# Changing an antibody Fv against a spore coat protein U/FanG domain

The target is a spore coat protein U/FanG domain-containing protein from Sphingomonadales.

Target sequence: MAFGQTASGVLTVEVTVVSTCSVGSGTLAFGTVDPATGTTAASRVNLNVTCTQGTPFSVGLSDGANATGTQRRMKGASQSQYLAYNLFQDSAGTQRFGNSVTAQRLVGQTGLGATANSIAVYGSIVAGQSAPADVYSDTVPITVYY

Starting Fv, with heavy and light chains each numbered sequentially: VH: QVQLVQSGAEVKKPGESVKVSCKASGYIFEIYRMHWVRQAPGQGLEWMGWILAGLDRTQYNEKFKGRVTITADKSTSTAYMELSSLRSEDTAVYYCAREKNDEWYWGQGTTVTVSS VL: DIQMTQSPSSLSASVGDRVTITCKASQNINNYLAWYQQKPGKAPKLLISSASTLQSGVPSRFSGSGSGTDFTLTISSLQPEDFATYFCQQVYILPFTFGQGTKVEIK

Co-folded model of the target and the binder:
């Protein structure tokens, strides 16, 4: 019985998985409203945030492109007129969804890997505003902190 | 630091088109309106239109109806203004300007000369 | 369109003088008025927004007042760097329009 000589060694194979997050865009549409009435218009949108499994994150919403102080406003397309609105973390409108201070961020979120976290954003138009007929819009950057 | 850097001077003949670029940096390009304004030699300023790249929306001064096209490329943070069917009275300095809360920040201007 | 009429079209002044420039809108524009300074070969520089809001980095000798149709830019004590052309602009309704300008020259 004849054996050849052998030599052996160890190959170490490694990978590092890093935490990453991404966020999709969304549109919160109030539809057609008459802001001069005493009725507050409300709407909602869900944003999709995808983060690596187990990654804790928070979400901030800017005050938008048209804010005065911390009051969010939409701007008319054909006239420089503004329509005040608010964004909230809750349907009752008690928790501002912002980013001007850390307390305004949505917290307590954990990444689900390939499954997105669906983040509700509640909007309302302040009642009793005088604004001419126009299309009013704002753009609100979203920041995910992880 | 907000910067708006425009393309270089152009010399054109009547009937041609010109496309001026405006590259933005130092802010979130797609959420603020970008305006185009021109100034003919010895004349006042004339608003041409705006684009809001994040919503793919434009508004134009009716005076330029059918001759001006304003576009943007979000991936390069660059706005464009194209003026077609050029006439000698289109000779002007063309400015881009970013609007934030009714405050305009202007590019350096692009001289377009239309001569036969 | 809203016509913006500036006066005077030019003025001569000395360093230290108080300079007043007016701008009249052809219809009510509330406070949606801006004032610009432009030096030869340069882009306009924003001085005042919303009729009276002084921009960051603009000297306090500049002030704006007025609402509705009548607006005023004031330079309380003219400095050598203030010799330029000044424009008003309405930002109330499209198309946005500018005054014809006021040239401030050294006496």
């Amino acid at each position: 019985m004849a054996f050849g000589q052998t030599a052996s060694g160890v190959l170490t194979v490694e990978v590092t998985v890093v935490s990453t997050c991404s966020v999709g865009s969304g549109t919160l549409a109030f539809g057609t409203v008459d802001p001069a009435t005493g009725t507050t218009a409300a709407s909602r949108v869900n944003l999709n945030v995808t983060c690596t499994q187990g990654t804790p994150f928070s979400v901030g919403l800017s005050d938008g492109a048209n804010a005065t102080g911390t009051q969010r406003r939409m701007k008319g397309a054909s006239q420089s007129q503004y329509l005040a609105y608010n964004l909230f973390q809750d349907s009752a409108g008690t928790q501002r969804f912002g980013n001007s201070v850390t307390a305004q961020r949505l917290v307590g979120q954990t990444g689900l890997g390939a499954t997105a976290n669906s983040i509700a954003v509640y909007g309302s138009i302040v009642a009793g505003q005088s604004a001419p007929a126009d299309v009013y819009s704002d753009t609100v950057p979203i920041t995910v902190y992880y | 630091q907000v910067q708006l850097v425009q393309s270089g001077a152009e010399v054109k003949k009547p009937g041609e088109s010109v496309k001026v670029s405006c590259k933005a940096s130092g802010y979130i390009f797609e959420i603020y309106r970008m305006h185009w304004v021109r100034q003919a030699p010895g004349q006042g300023l004339e608003w041409m239109g705006w684009i809001l790249a994040g919503l793919d929306r434009t508004q134009y001064n009716e005076k330029f109806k059918g001759r001006v096209t304003i576009t943007a490329d979000k991936s390069t943070s660059t706005a464009y203004m194209e003026l077609s069917s050029l006439r000698s009275e289109d000779t002007a300095v063309y400015y881009c300007a970013r609007e934030k809360n009714d405050e305009w920040y202007w590019g350096q201007g692009t001289t377009v000369t239309v001569s036969s | 369109d809203i016509q913006m009429t500036q006066s005077p079209s030019s003025l001569s002044a000395s360093v230290g003088d108080r300079v007043t420039i007016t701008c009249k809108a052809s219809q009510n524009i509330n406070n949606y008025l801006a004032w610009y300074q432009q030096k030869p070969g340069k882009a306009p520089k924003l001085l005042i927004s919303s009729a009276s809001t002084l921009q960051s980095g603009v000297p306090s000798r500049f002030s704006g007042s007025g609402s509705g149709t009548d607006f005023t830019l004031t330079i309380s004590s003219l400095q050598p760097e203030d010799f330029a052309t000044y424009f008003c602009q309405q930002v109330y309704i499209l198309p946005f329009t500018f005054g014809q300008g006021t040239k401030v020259e050294i006496k």

All structures and binding effects here are computational predictions rather than measurements.

## Round 1

With heavy I28T + heavy R33K + light Y32I + light Y92T, the binder is predicted to bind far less readily than the starting design, which remains the template (the best design so far).

In the template, heavy I28 rests against target P141, heavy R33 hydrogen-bonds to the backbone of target G76, and light Y32 and Y92 both bond to the backbone of target S80. The variant has no reliable modeled pose, so the loss cannot be traced to one change.

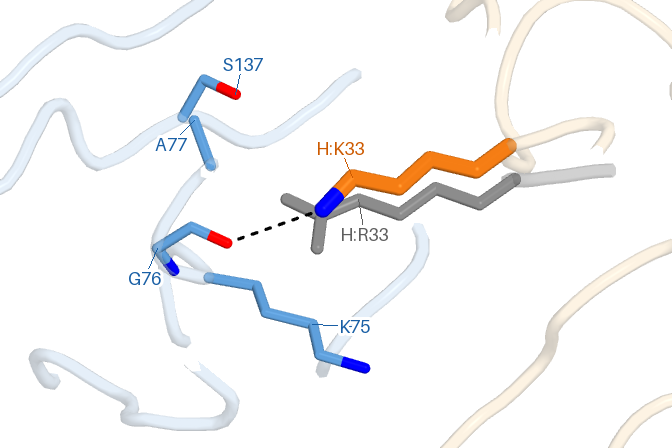
Heavy R33K beside target K75, G76, A77 and S137, with the old side chain gray, the new one orange and target residues blue. The close-ups each come from a single predicted structure, whose polar contacts are dashed; some don't hold up in repeat predictions, and the text doesn't count them.

## Round 2

The heavy R33G + heavy W50E + heavy D102A + light V91A variant is expected to lose much of its affinity.

These changes strip away side chains that meet the target: heavy R33 at K75 and G76, heavy W50 at A77, and heavy D102, which forms a salt bridge with K75 and a hydrogen bond with Y82. Light V91 binds target S80 through its backbone, which alanine could also do. With no dependable pose, the combined loss of bulk and charge pairing is only a plausible explanation.

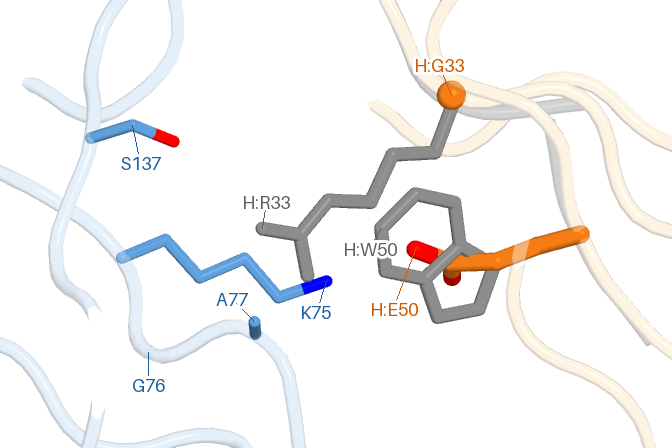
Heavy R33G + heavy W50E near target K75, G76, A77 and S137.

## Round 3

Heavy Y32S likely makes the binder far looser than the template.

The tyrosine, in CDR-H1, lies against target loop residue A65, and the serine variant cannot be placed with confidence. This single change suggests that the ring matters, either by covering the small nonpolar alanine or by supporting its own loop.

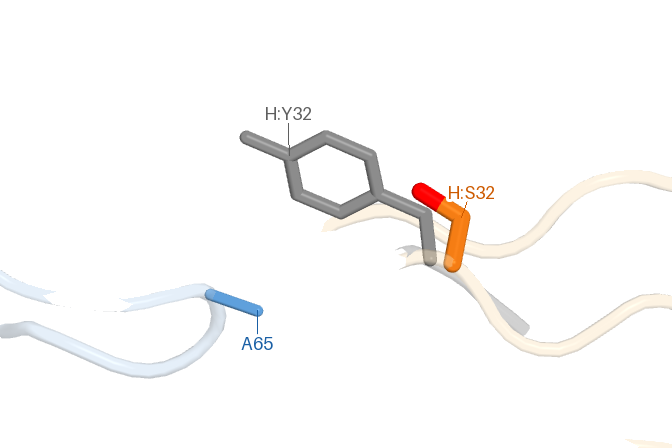
Heavy Y32S beside target A65.

## Round 4

When light L94V is modeled, the complex is stabilized, and this variant becomes the template.

Both residues touch target S78 and share a backbone-to-backbone hydrogen bond with it. The new contacts appear elsewhere, as heavy L52 and L55 settle against target T139. The shorter, β-branched valine in CDR-L3 may let the Fv seat differently, although the local contacts do not show how.

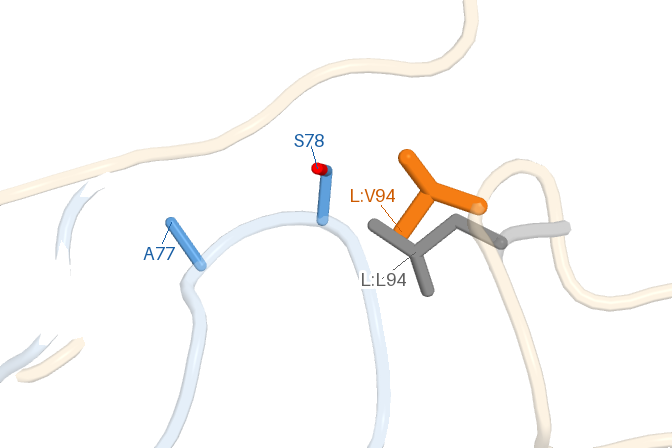
Light L94V beside target A77 and S78.

## Round 5

For heavy I31L + heavy L52R + heavy D102E + light I93V, predicted affinity declines sharply.

In the template, heavy I31 fits against target A65, T139 and P141, heavy L52 also touches T139, and light I93 meets target Q79. Heavy D102 still engages target K75 and Y82. Reshaping the nonpolar contacts or placing a charged arginine among them could be disruptive, but no trustworthy pose emerges to test either idea.

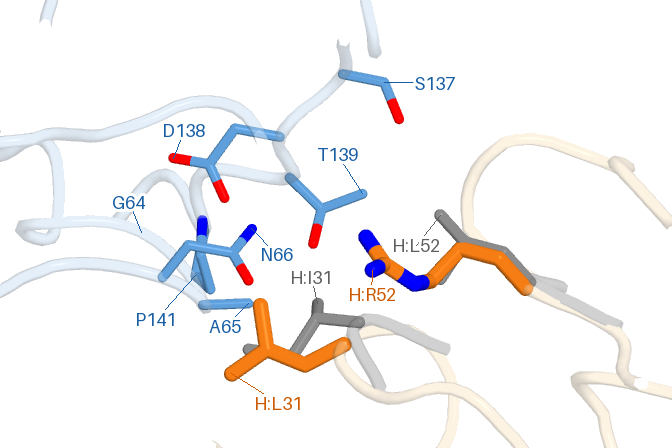
Heavy I31L + heavy L52R, laid onto the template's pose, near target A65, T139 and P141.

## Round 6

Heavy D102E alone is predicted to leave the binder about as able to bind, and the template stays.

Glutamate in CDR-H3 gives up the salt bridge with target K75, but keeps the hydrogen bond to target Y82 and now leans against that residue. The extra methylene may repay the lost charge pairing. This change is therefore unlikely to explain round 5 by itself.

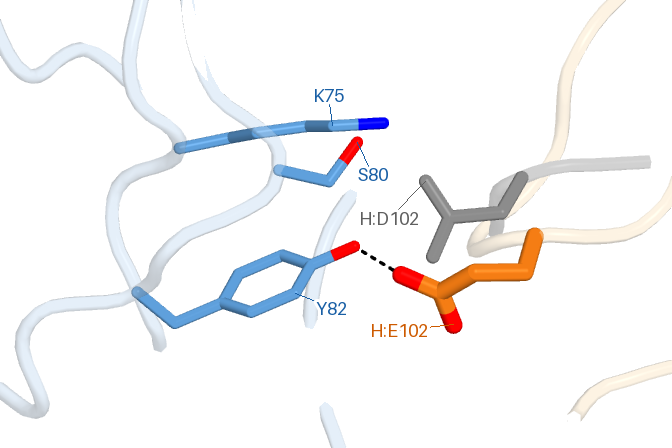
Heavy D102E among target K75, S80 and Y82.

## Round 7

With heavy W50Y + heavy Q59W + light Y32K + light Y92H, the binder is predicted to bind more readily, and all four changes enter the template.

Heavy Y50 keeps the tryptophan's hydrogen bond to the backbone of target A77, though not its packing. Heavy W59 covers target A77 and S78, which glutamine only grazed. Light K32 and H92 both retain hydrogen bonds to target S80. Elsewhere, heavy R57 gains contact with target A77 and a hydrogen bond to S137, while heavy I31 and R33 lose hydrogen bonds and heavy L52 leaves target T139. A broad ring suits the small side chains of the A77–S78 loop, but no change is isolated.

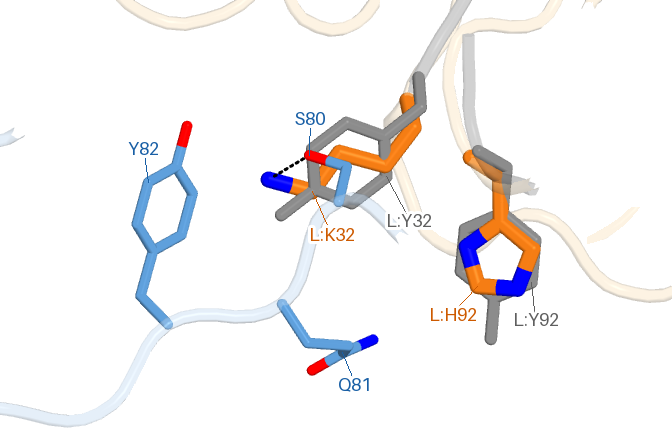
Light Y92H + light Y32K beside target S80, Q81 and Y82.

## Round 8

The heavy I31T + heavy R57Y + heavy D102Y + light K32W variant is expected to suffer a large loss of affinity.

Threonine puts a hydroxyl where heavy I31 meets target A65, T139 and P141. Bulky aromatics replace three charged residues that hydrogen-bond to the target: heavy R57 to S137, heavy D102 to S80 and Y82, and light K32 to S80. Crowding and lost polar contacts are both possible, but the pose is too uncertain to say.

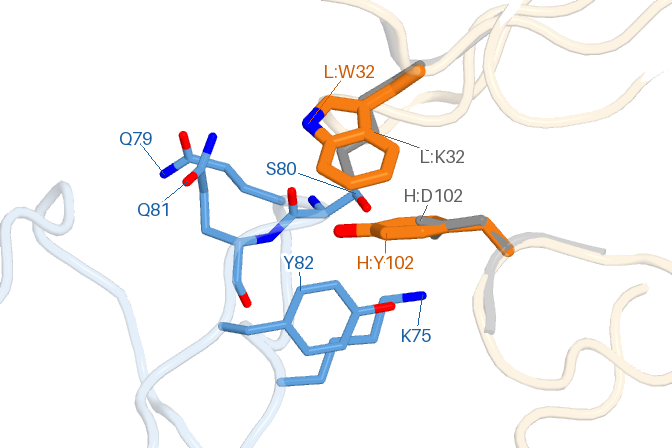
Heavy D102Y + light K32W, laid onto the template's pose, near target K75, S80 and Y82.

## Round 9

Heavy I31V + heavy R33S + heavy L52F + heavy E99D likely gives a much looser binder.

Heavy V31 keeps the isoleucine's partners, heavy D99 preserves the salt bridge with target K75, and heavy F52 merely brushes target S137 and T139. The clearest loss is at heavy 33, where serine no longer reaches the target. Arginine's contact with target K75 may be worth more than their like charges cost, though it is never changed alone.

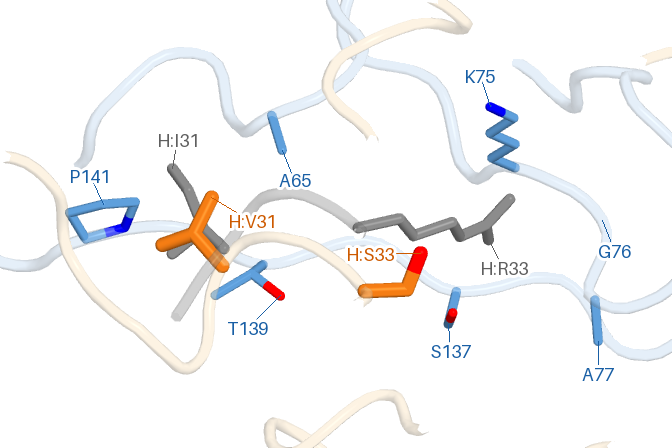
Heavy I31V + heavy R33S near target A65, K75, T139 and P141.

## Round 10

When heavy Y50W + heavy W59Q + light K32Y + light V94L is modeled, the complex is strongly destabilized.

All four changes restore starting residues. Heavy Q59 scarcely reaches target A77, heavy W50 touches it without a hydrogen bond, and heavy R57 loses contact with it. Light Y32 lies against target S80 and Q81 but forms no hydrogen bond, while light L94 keeps the valine's contacts. Light V91 gains a backbone bond to target S80, apparently too little to compensate. The result supports the removed residues as a group.

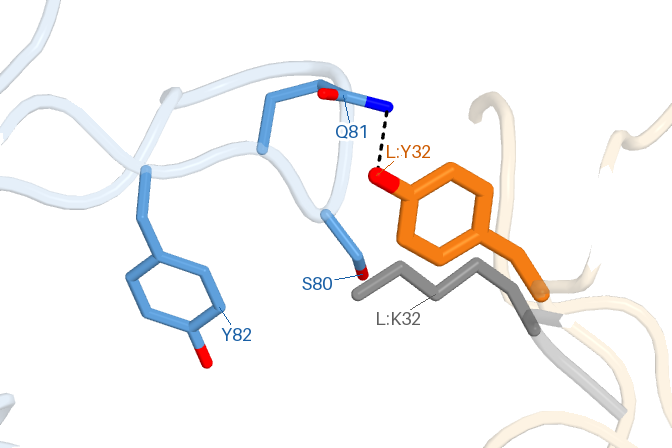
Light K32Y beside target S80, Q81 and Y82.

## Round 11

For heavy D102E on the current template, predicted affinity holds roughly steady, and the change is not kept.

Glutamate again gives up the salt bridge with target K75 and retains the hydrogen bond to Y82. It now rests against target S80 instead of bonding to it, while light V91 gains a backbone bond there. Either acid seems to suit this position.

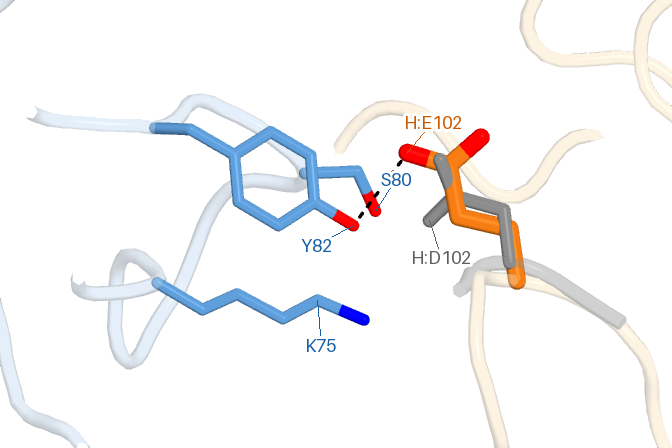
Heavy D102E among target K75, S80 and Y82.

## Round 12

Heavy I28L + heavy Y50F + heavy L55Y + light V91T is predicted to leave the binder far less able to bind.

Heavy L28 still meets target P141, light T91 remains marginal at target S80, and heavy Y55 gains contact with target S137. Heavy F50, lacking a hydroxyl, cannot bond to the backbone of target A77. Heavy R57 also loses target A77 and S137, perhaps displaced by the nearby tyrosine, and heavy D102 loses its bond to target Y82. These losses plausibly outweigh a new bond from heavy R33 to the backbone of target K75.

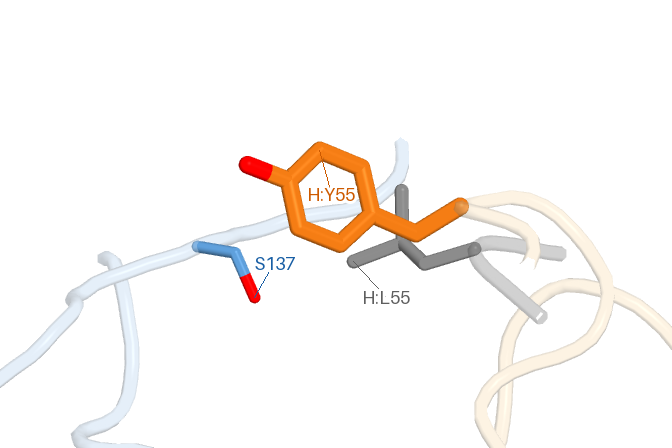
Heavy L55Y beside target S137.

## Round 13

With light N30G, the binder is predicted to bind much as before, and the template stays.

The asparagine in CDR-L1 only skims target Q81, and glycine makes no lasting contact. This peripheral side chain appears dispensable.

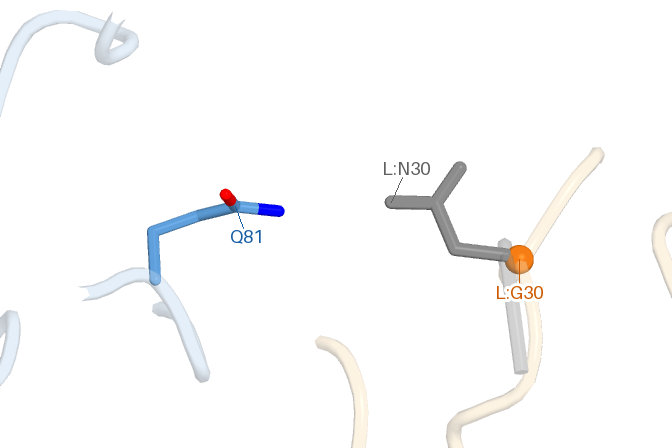
Light N30G near target Q81.

## Round 14

The heavy G54A + heavy D102E + light N30G + light S52T variant is expected to gain affinity, and it becomes the template.

Heavy A54 adds a faint contact with target T139. Heavy E102 and light V91 repeat their round 11 contacts, while light G30 and T52 have no stable target partner. Since heavy D102E and light N30G are each about neutral alone, the gain may come from the other two changes or from the combination. The contacts do not clearly explain it.

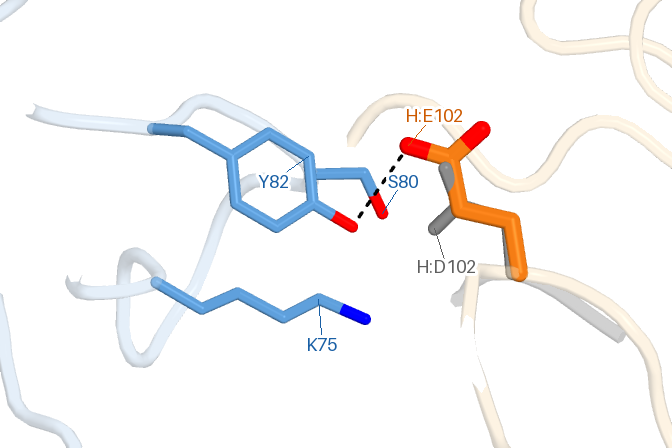
Heavy D102E among target K75, S80 and Y82.

## Round 15

Heavy Y32W + heavy Y50W + heavy L55I + heavy R57K likely loosens binding greatly.

Heavy W32 still covers target A65, and heavy I55 remains marginal. Heavy W50 touches target A77 without the tyrosine's hydrogen bond. Heavy K57 hardly reaches A77 and loses target S137, perhaps because lysine lacks arginine's broad guanidinium group. Heavy I31 and E102 also lose contacts, and gains by heavy R33 and L52 appear insufficient to offset all this.

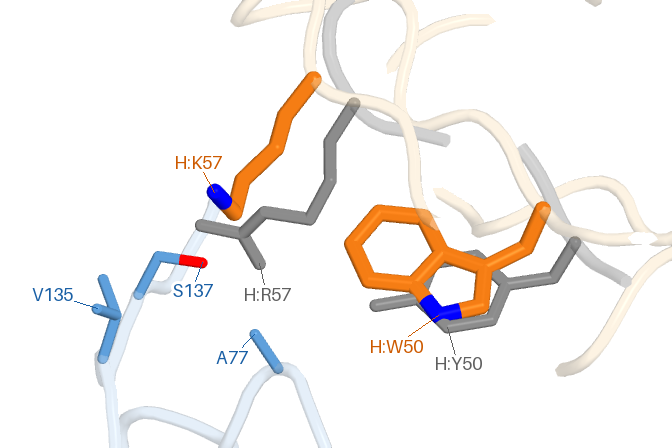
Heavy R57K + heavy Y50W near target A77, V135 and S137.

## The resulting design

The round 14 template is the best overall, with a confidently modeled interface and far stronger predicted binding than the start. It carries heavy W50Y + G54A + Q59W + D102E and light N30G + Y32K + S52T + Y92H + L94V.

Final Fv: VH: QVQLVQSGAEVKKPGESVKVSCKASGYIFEIYRMHWVRQAPGQGLEWMGYILAALDRTWYNEKFKGRVTITADKSTSTAYMELSSLRSEDTAVYYCAREKNEEWYWGQGTTVTVSS VL: DIQMTQSPSSLSASVGDRVTITCKASQNIGNKLAWYQQKPGKAPKLLISSATTLQSGVPSRFSGSGSGTDFTLTISSLQPEDFATYFCQQVHIVPFTFGQGTKVEIK

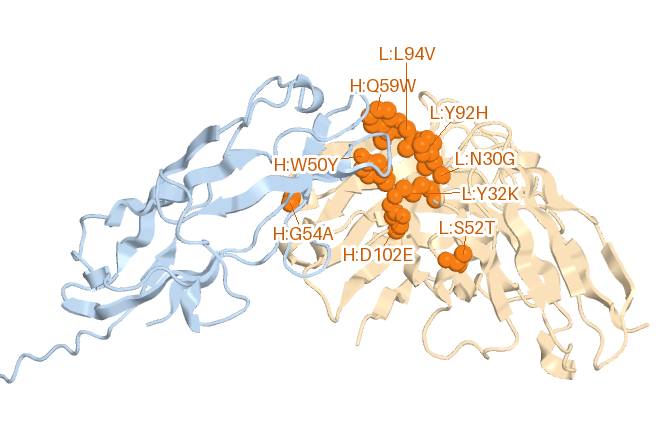
The whole final complex, with the target pale blue, the binder pale orange and side chains that differ from the start as orange spheres.

## What this target wants from a binder

The predictions favor a close fit around target K75–Y82, a stretch rich in small residues and accessible backbone. Target A77 and S78 suit a hydrogen-bond donor at heavy 50, a broad aromatic at heavy 59, and arginine at heavy 57, which also reaches target S137. Light 91, 92 and 94 bind target S78 and S80 through their backbones, with valine preferred to leucine at 94. Light K32 adds a bond to target S80, and light I93 meets target Q79.

Target K75 pairs with an acid at heavy 99 and lies against heavy R33, while target Y82 accepts either aspartate or glutamate at heavy 102. Target A65, T139 and P141 suit nonpolar cover from heavy I28, I31 and Y32.

The clearest change to avoid is shrinking heavy Y32 to serine. The predictions also disfavor combinations that replace heavy R33 or R57, lose the bond from heavy 50, or put aromatics at both heavy 102 and light 32, although those effects are never seen in isolation.